# Nanobody design against a DUF1036 domain-containing protein

The target was a DUF1036 domain-containing protein from unclassified Alphaproteobacteria, possibly a single domain of the full protein. Its binding site lay mostly on β-strands, with neighbouring loops, and mixed aromatic, aliphatic and charged side chains.

Target sequence: MLLSALAGMVVAADLPAAAQSQTPATAPDGFRVCNLTGGEVEVAKALNVKGKSGDPNDIISEGWYKFAAGECAMLWTGKLKYRYYLLYAQNKKTKQEWAGEHWICVSREPFTIRKGICDASQYRRRFFQVDTGKKDSWTQNLRP

Starting nanobody (VHH): EVQLVESGGGLVQAGGSLRLSCVASGIAVGDSNLAWYRQPPGNERDWVATIFFRTIDYADSVKGRFTVSRDNAKNTLYLQMNSLEPEDTATYYCWDHFDDIWGQGTLVTVSS

The predicted pose of the binder on its target:
Amino acid sequence: MLLSALAGMVVAADLPAAAQSQTPATAPDGFRVCNLTGGEVEVAKALNVKGKSGDPNDIISEGWYKFAAGECAMLWTGKLKYRYYLLYAQNKKTKQEWAGEHWICVSREPFTIRKGICDASQYRRRFFQVDTGKKDSWTQNLRP
Amino acid sequence: EVQLVESGGGLVQAGGSLRLSCVASGIAVGDSNLAWYRQPPGNERDWVATIFFRTIDYADSVKGRFTVSRDNAKNTLYLQMNSLEPEDTATYYCWDHFDDIWGQGTLVTVSS
Repeated sequence: MLLSALAGMVVAADLPAAAQSQTPATAPDGFRVCNLTGGEVEVAKALNVKGKSGDPNDIISEGWYKFAAGECAMLWTGKLKYRYYLLYAQNKKTKQEWAGEHWICVSREPFTIRKGICDASQYRRRFFQVDTGKKDSWTQNLRP
Repeated sequence: EVQLVESGGGLVQAGGSLRLSCVASGIAVGDSNLAWYRQPPGNERDWVATIFFRTIDYADSVKGRFTVSRDNAKNTLYLQMNSLEPEDTATYYCWDHFDDIWGQGTLVTVSS
């Protein structure tokens, strides 16, 4: 586990050349996903945007975000607006999935889908829900 | 909130070049699904190009003449337009696919 810290130096009058212990680095706000596996993982993101449309089935899904081994990227930038976020991830070579209970439309080709019902060229994947607890930021790790 | 502001439009002679900018806030252009559209006078909006994560696609009518790029430090999407033709005359918009947010547009006029 990597410990992130801000470098700090306190010159203490009563200590010889003591180095200040580092404080954790401050990360920018947003929803970050990190691929902590040894292979490429592709990720789809989704939100239920009831507030925008008023339709309770109004789900937007977007993918595929391809993450190299060890790569992190922001999928939503800035302070988080929602408590619940939806993700699905897969490694197509190993067949590993990161999945849950929420069936949401995706497509084989890169996509942004704004309907609750898949068309003939689309299919469903089981997204897992992330509860951010209304925090301003979140890091979602994808582990082997 | 997501905002997109286009700029860089103007009058240019046929065969000339112009670079449009779309400055974003509320999203990171490097991690977003963004597009350029254009609306010729009296017509509907036409797709020009899309940049999604690490891929870029162009409409056939602009391939080889237009180039999309971005500057993540300035959070800005660019459209470099070369070999402009009168048929490229339009108001150009950037669009955030996920949030369904449009910019206000910037007018490009190509004179013969």

Residues are numbered sequentially along each chain, not by an antibody scheme. All structures and effects on binding were computed, not measured.

The starting binder used all three CDR loops. CDR1 reached target Glu62, Met74, Thr77 and Thr112. CDR2 covered target Glu62 to Lys66 and paired with Glu71, while CDR3 met a patch around Leu47 and Trp76, along with Arg114. Each variant was built on and compared with the baseline, the best design up to that point.

## 1. N33S and D100N

Set against the baseline, this variant was a weaker predicted binder. Binder Asn33 in CDR1 had hydrogen-bonded to target Glu62 and Thr112, and Asp100 in CDR3 had rested against target Arg114. Serine may have been too short to bridge the same partners, but the variant could not be placed reliably, and neither change was kept.

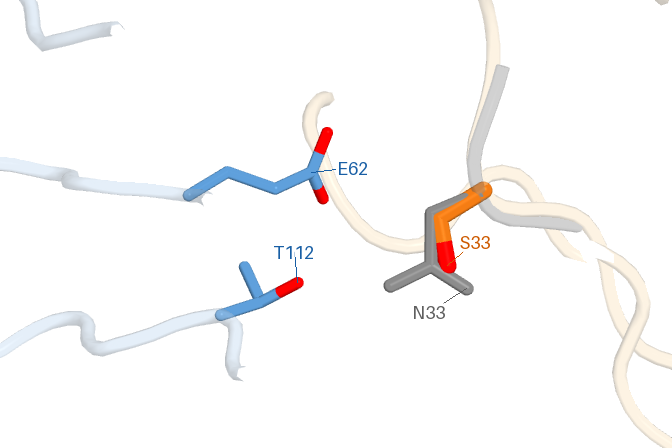
N33S overlaid on the earlier pose, with the old side chain in gray, the new one in orange, and target Glu62 and Thr112 in blue. The close-ups each come from a single predicted structure, whose polar contacts are dashed; the discussion ignores those that don't recur across predictions.

## 2. G26Y and F52V

Predicted affinity fell with this pair. Binder Gly26 in CDR1 had only grazed target Thr77, whereas Phe52 in CDR2 had covered target Glu62 to Tyr65 and Pro110. Valine offers much less surface, and tyrosine could have restricted a flexible glycine position. With no dependable pose, the cause stayed open and the baseline stood.

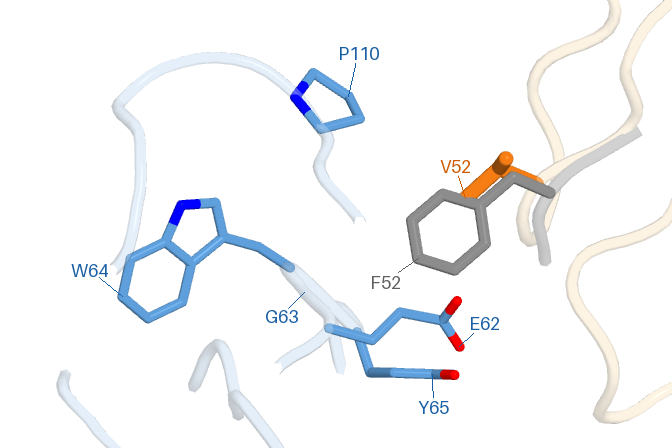
F52V overlaid on the earlier pose, beside target Glu62 to Tyr65 and Pro110.

## 3. D31F and D99N

This variant was modelled as likely to bind more loosely than the baseline. Binder Asp31 in CDR1 had leaned on target Met74, and Asp99 in CDR3 had no consistent partner. The changes removed two negative charges, but the old contacts did not explain the loss and the new pose was uncertain. Both were dropped.

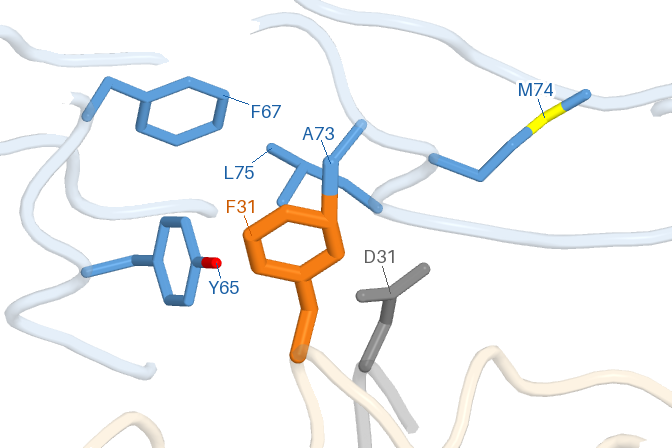
D31F near target Tyr65, Phe67, Ala73 and Met74.

## 4. G26S and R54Y

Once these changes were made, the predicted grip weakened. Binder Arg54 in CDR2 had formed a salt bridge with target Glu71, which tyrosine cannot reproduce. That seemed a likelier cause than the change at peripheral Gly26, though no trustworthy pose emerged to check it. The baseline was retained.

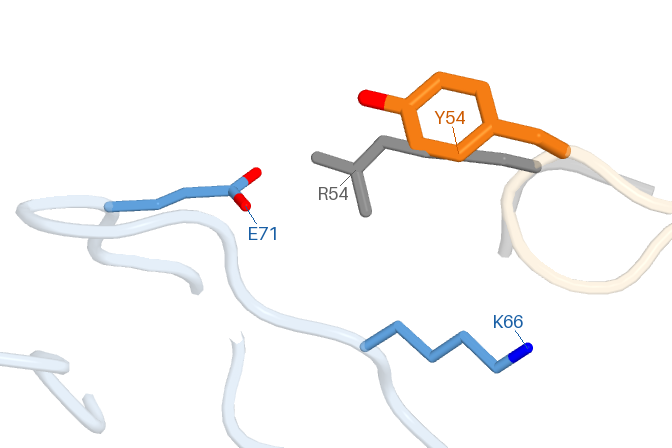
R54Y overlaid on the earlier pose, near target Lys66 and Glu71.

## 5. D31N and F53S

Compared with the baseline, this variant was predicted to be a weaker binder. Binder Phe53 in CDR2 had packed against target Tyr65, Lys66 and Ala73, and serine would leave much of that surface bare. Asparagine at binder position 31 kept roughly the shape of aspartate beside target Met74. The pose was unresolved, and the pair was set aside.

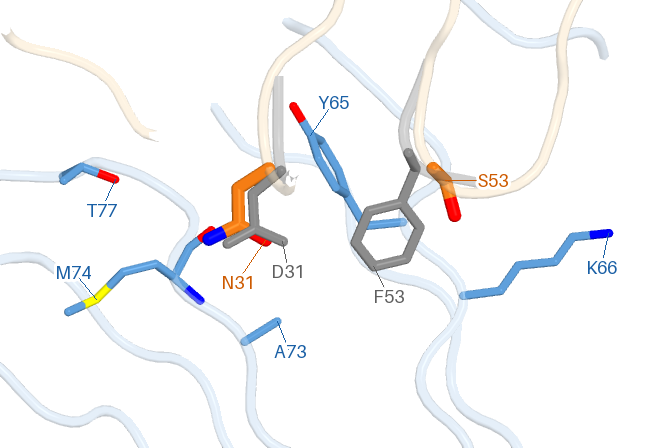
F53S and D31N overlaid on the earlier pose, with target Tyr65, Lys66, Ala73, Met74 and Thr77.

## 6. F98W and D100N

This pair brought a gain in predicted affinity. Binder Phe98 in CDR3 had sat among target Lys45, Leu47, Ile60, Glu62 and Trp76. Tryptophan kept those contacts, reached target Ser61 and added a backbone hydrogen bond to Arg114, while binder Asn100 lay against that arginine as aspartate had.

The larger ring plausibly filled this largely nonpolar patch better, although F98W was never tested alone. Since D100N was tolerated here, N33S became the main suspect in variant 1. Both changes entered the baseline.

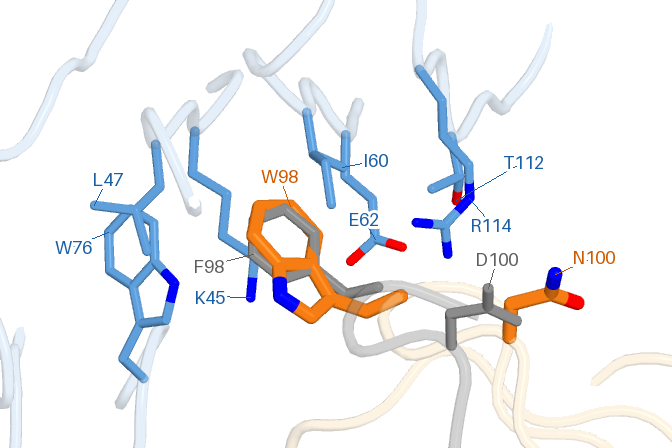
F98W and D100N with target Lys45, Leu47, Ile60, Glu62, Trp76 and Arg114.

## 7. D31Y and F53L

Binding was predicted to be far looser than the baseline's. Binder Phe53 had by now also been touching target Phe67, and leucine may have been a poor substitute for a flat ring among aromatic neighbours. Tyrosine at binder position 31 could also have crowded target Met74. No reliable pose distinguished these explanations, and neither change was kept.

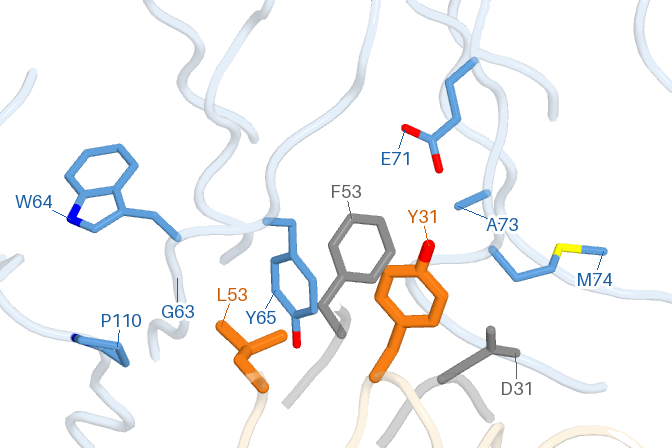
D31Y and F53L near target Tyr65, Glu71, Ala73 and Met74.

## 8. G30R and D31F

With these changes, the binder was expected to hold about as tightly as the baseline. Binder Phe31 packed on target Ala73 as well as Met74, but Phe53 lost touch with target Phe67. Arg30 in CDR1, like the glycine before it, found no steady partner.

Position 31 could thus accommodate a ring, which pointed toward D99N in variant 3, albeit on a different baseline. The pair was not adopted.

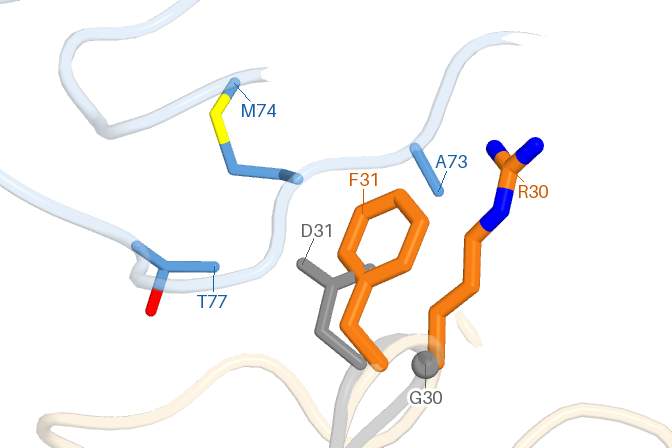
D31F and G30R near target Ala73, Met74 and Thr77.

## 9. I27V and D31N

Set against the baseline, this variant was an equivalent predicted binder. Binder Val27 in CDR1 brushed target Thr77 as lightly as isoleucine had, and Asn31 touched Thr77 in addition to Met74. The tolerance of asparagine suggested that F53S had been the liability in variant 5. The baseline stayed unchanged.

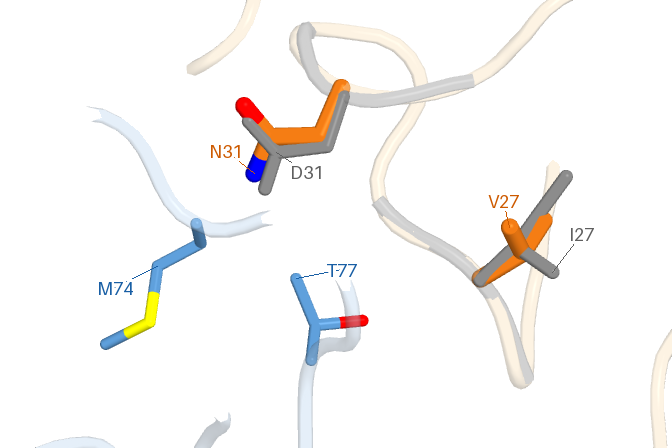
D31N and I27V beside target Met74 and Thr77.

## 10. F52N and H97L

Predicted affinity dropped sharply with this pair. Asparagine put a small polar group where binder Phe52 had covered target Gly63, Trp64, Tyr65 and Pro110, probably sacrificing nonpolar packing. Binder His97 in CDR3 had made a backbone hydrogen bond to target Arg114, which leucine could in principle retain. The variant had no credible pose and was discarded.

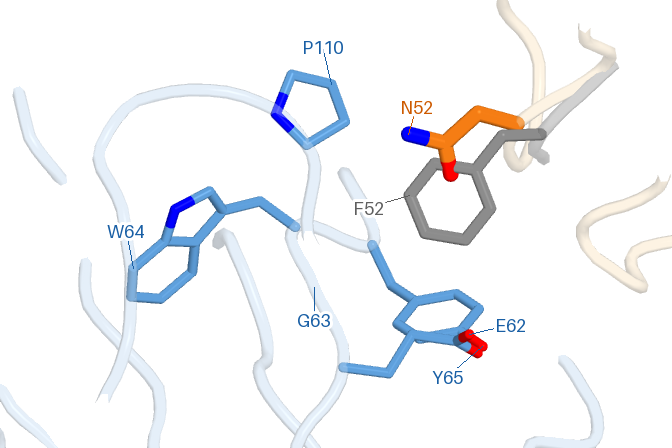
F52N overlaid on the earlier pose, beside target Glu62 to Tyr65 and Pro110.

## 11. F52I and F53T

The model indicated a much looser binder than the baseline. The adjacent CDR2 rings had together covered target Glu62 to Phe67, plus Ala73 and Pro110. Both replacements were smaller and β-branched, so they may have lost coverage or strained the loop. No settled pose was found, and both were dropped.

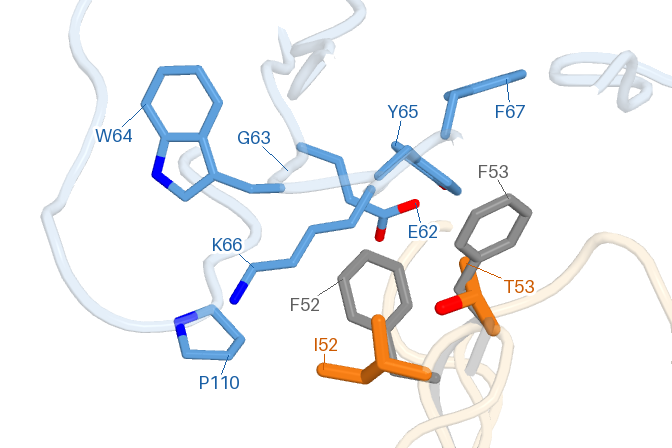
F52I and F53T overlaid on the earlier pose, along target Glu62 to Phe67 and Pro110.

## 12. R54Y and W98Q

After these changes, the predicted hold was far weaker. Tyrosine again removed the charge that paired with target Glu71, and glutamine replaced the broad ring lying against target Leu47, Ile60 and Trp76. Either loss could have sufficed. The complex could not be modelled with confidence, and the baseline stood.

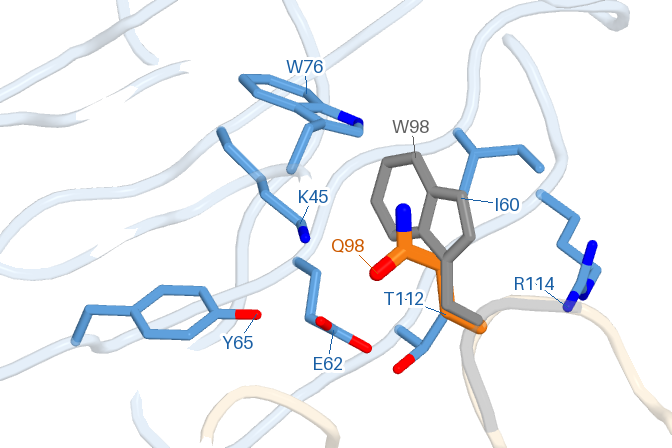
W98Q overlaid on the earlier pose, among target Lys45, Ile60, Glu62, Trp76 and Arg114.

## 13. D31V and F52L

Relative to the baseline, this variant was a much stronger predicted binder. Binder Val31 kept the contact with target Met74 and gained a backbone hydrogen bond to Tyr65. Leu52 still packed along target Glu62 to Tyr65 but no longer reached Pro110.

Valine may have suited the methionine better than a charged aspartate, and leucine may have let the loops settle closer. Unlike valine or isoleucine at position 52, leucine branches farther from the backbone, and unlike asparagine it is nonpolar. The contributions were not separated, and both changes were carried forward.

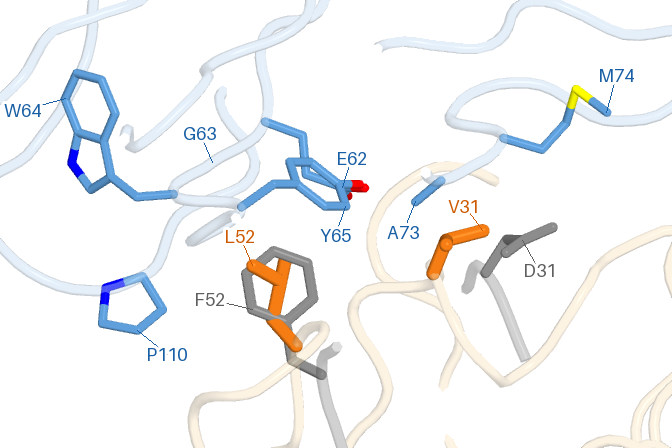
F52L and D31V with target Glu62 to Tyr65, Ala73, Met74 and Pro110.

## 14. D57M and H97G

This pair raised predicted affinity. Binder Asp57 in CDR2 had scarcely reached target Pro110, whereas methionine packed on both Glu109 and Pro110. Gly97 gave up histidine's packing on target Thr112 but preserved the backbone hydrogen bond to Arg114. Elsewhere, binder Thr50 met target Pro110, and Trp98 gained a backbone hydrogen bond to target Glu62, which Leu52 stopped touching.

Methionine plausibly replaced an unfavourable charge near Glu109 with useful packing, while glycine may have given CDR3 room to adjust. The two changes joined the baseline together.

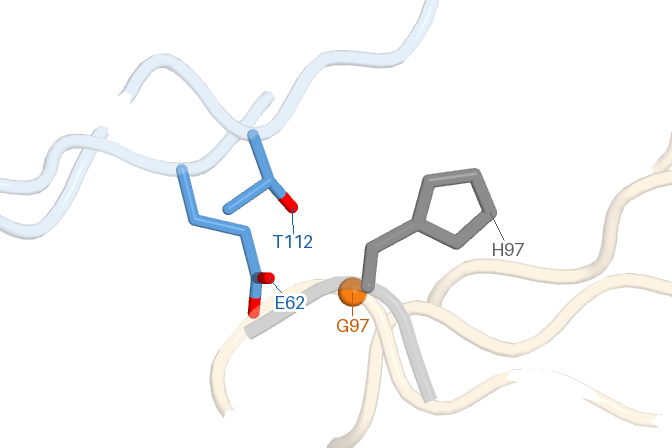
H97G near target Glu62 and Thr112.

## 15. G30R and L34M

Binding was predicted to be on par with the baseline. Binder Arg30 this time formed a salt bridge with target Glu71, while position 34 in CDR1 had no lasting target contact as either leucine or methionine. The new bridge may have added little because binder Arg54 already paired with that glutamate. Neither change was retained.

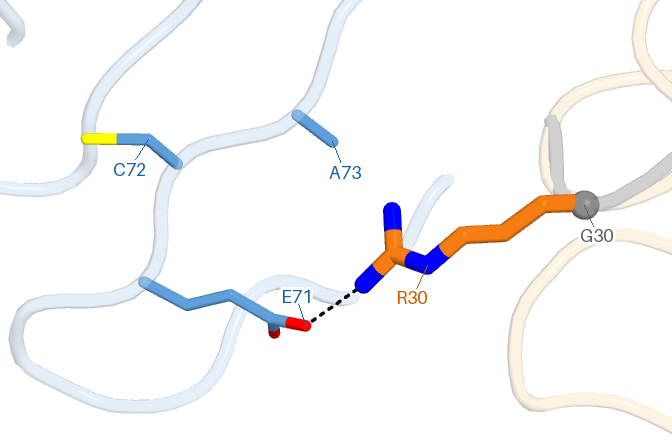
G30R near target Glu71, Cys72 and Ala73.

## 16. L52F and D99L

Once this pair was introduced, the binder was expected to grip far more loosely. Binder Leu52 had been touching target Gly63 and Tyr65, and phenylalanine added Glu62, Trp64 and Pro110. However, binder Thr50 lost target Pro110 and Met57 lost target Glu109. Leu99 also gave up aspartate's faint contact with target Arg114.

The ring may have displaced its neighbours, or Asp99 may have mattered through its charge or the shape of CDR3, as variant 3 also suggested. Both changes were rejected.

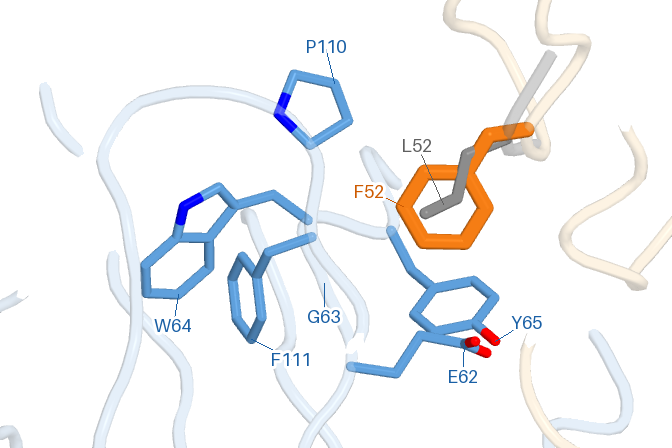
L52F beside target Glu62 to Tyr65, Pro110 and Phe111.

## The final design and what the target favours

Variant 14 was the best design overall, carrying D31V, F52L, D57M, H97G, F98W and D100N. Its modelled interface was confident, and it was predicted to bind far better than the starting nanobody.

Final sequence: EVQLVESGGGLVQAGGSLRLSCVASGIAVGVSNLAWYRQPPGNERDWVATILFRTIMYADSVKGRFTVSRDNAKNTLYLQMNSLEPEDTATYYCWDGWDNIWGQGTLVTVSS

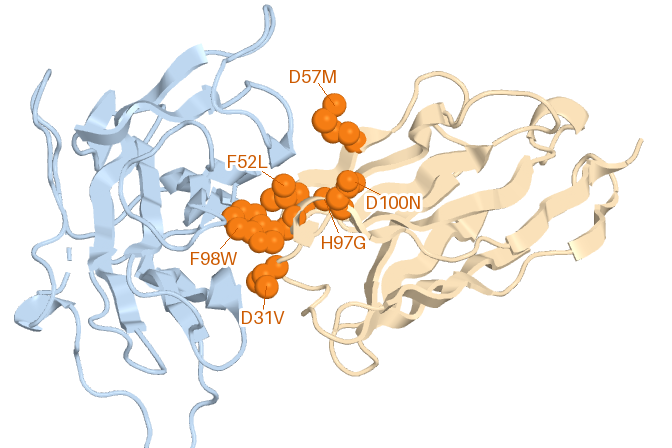
The final complex, with the target in pale blue, the binder in pale orange and the side chains that differ from the start as orange spheres.

The predictions favoured a large aromatic at binder position 98, where tryptophan covered target Lys45 to Leu47, Ile60 to Glu62 and Trp76. In CDR2 they favoured leucine at 52 against target Gly63 and Tyr65, phenylalanine at 53 against Tyr65 to Phe67 and Ala73, arginine at 54 opposite Glu71, and a flexible nonpolar chain at 57 over Glu109 and Pro110. The best design also used Val31 and Gly97 for backbone hydrogen bonds to target Tyr65 and Arg114, and Asn33 for a hydrogen bond to target Thr112.

Because changes came in pairs, these preferences remained inferences. The predictions argued against polar or β-branched residues at binder position 52, against losing the ring at 53 or 98, and against replacing Asn33, Arg54 or Asp99, even though Asp99 hardly touched the target. They gave no reason to add contacts for their own sake, since neither an extra salt bridge from position 30 nor broader packing at 52 came with a predicted gain.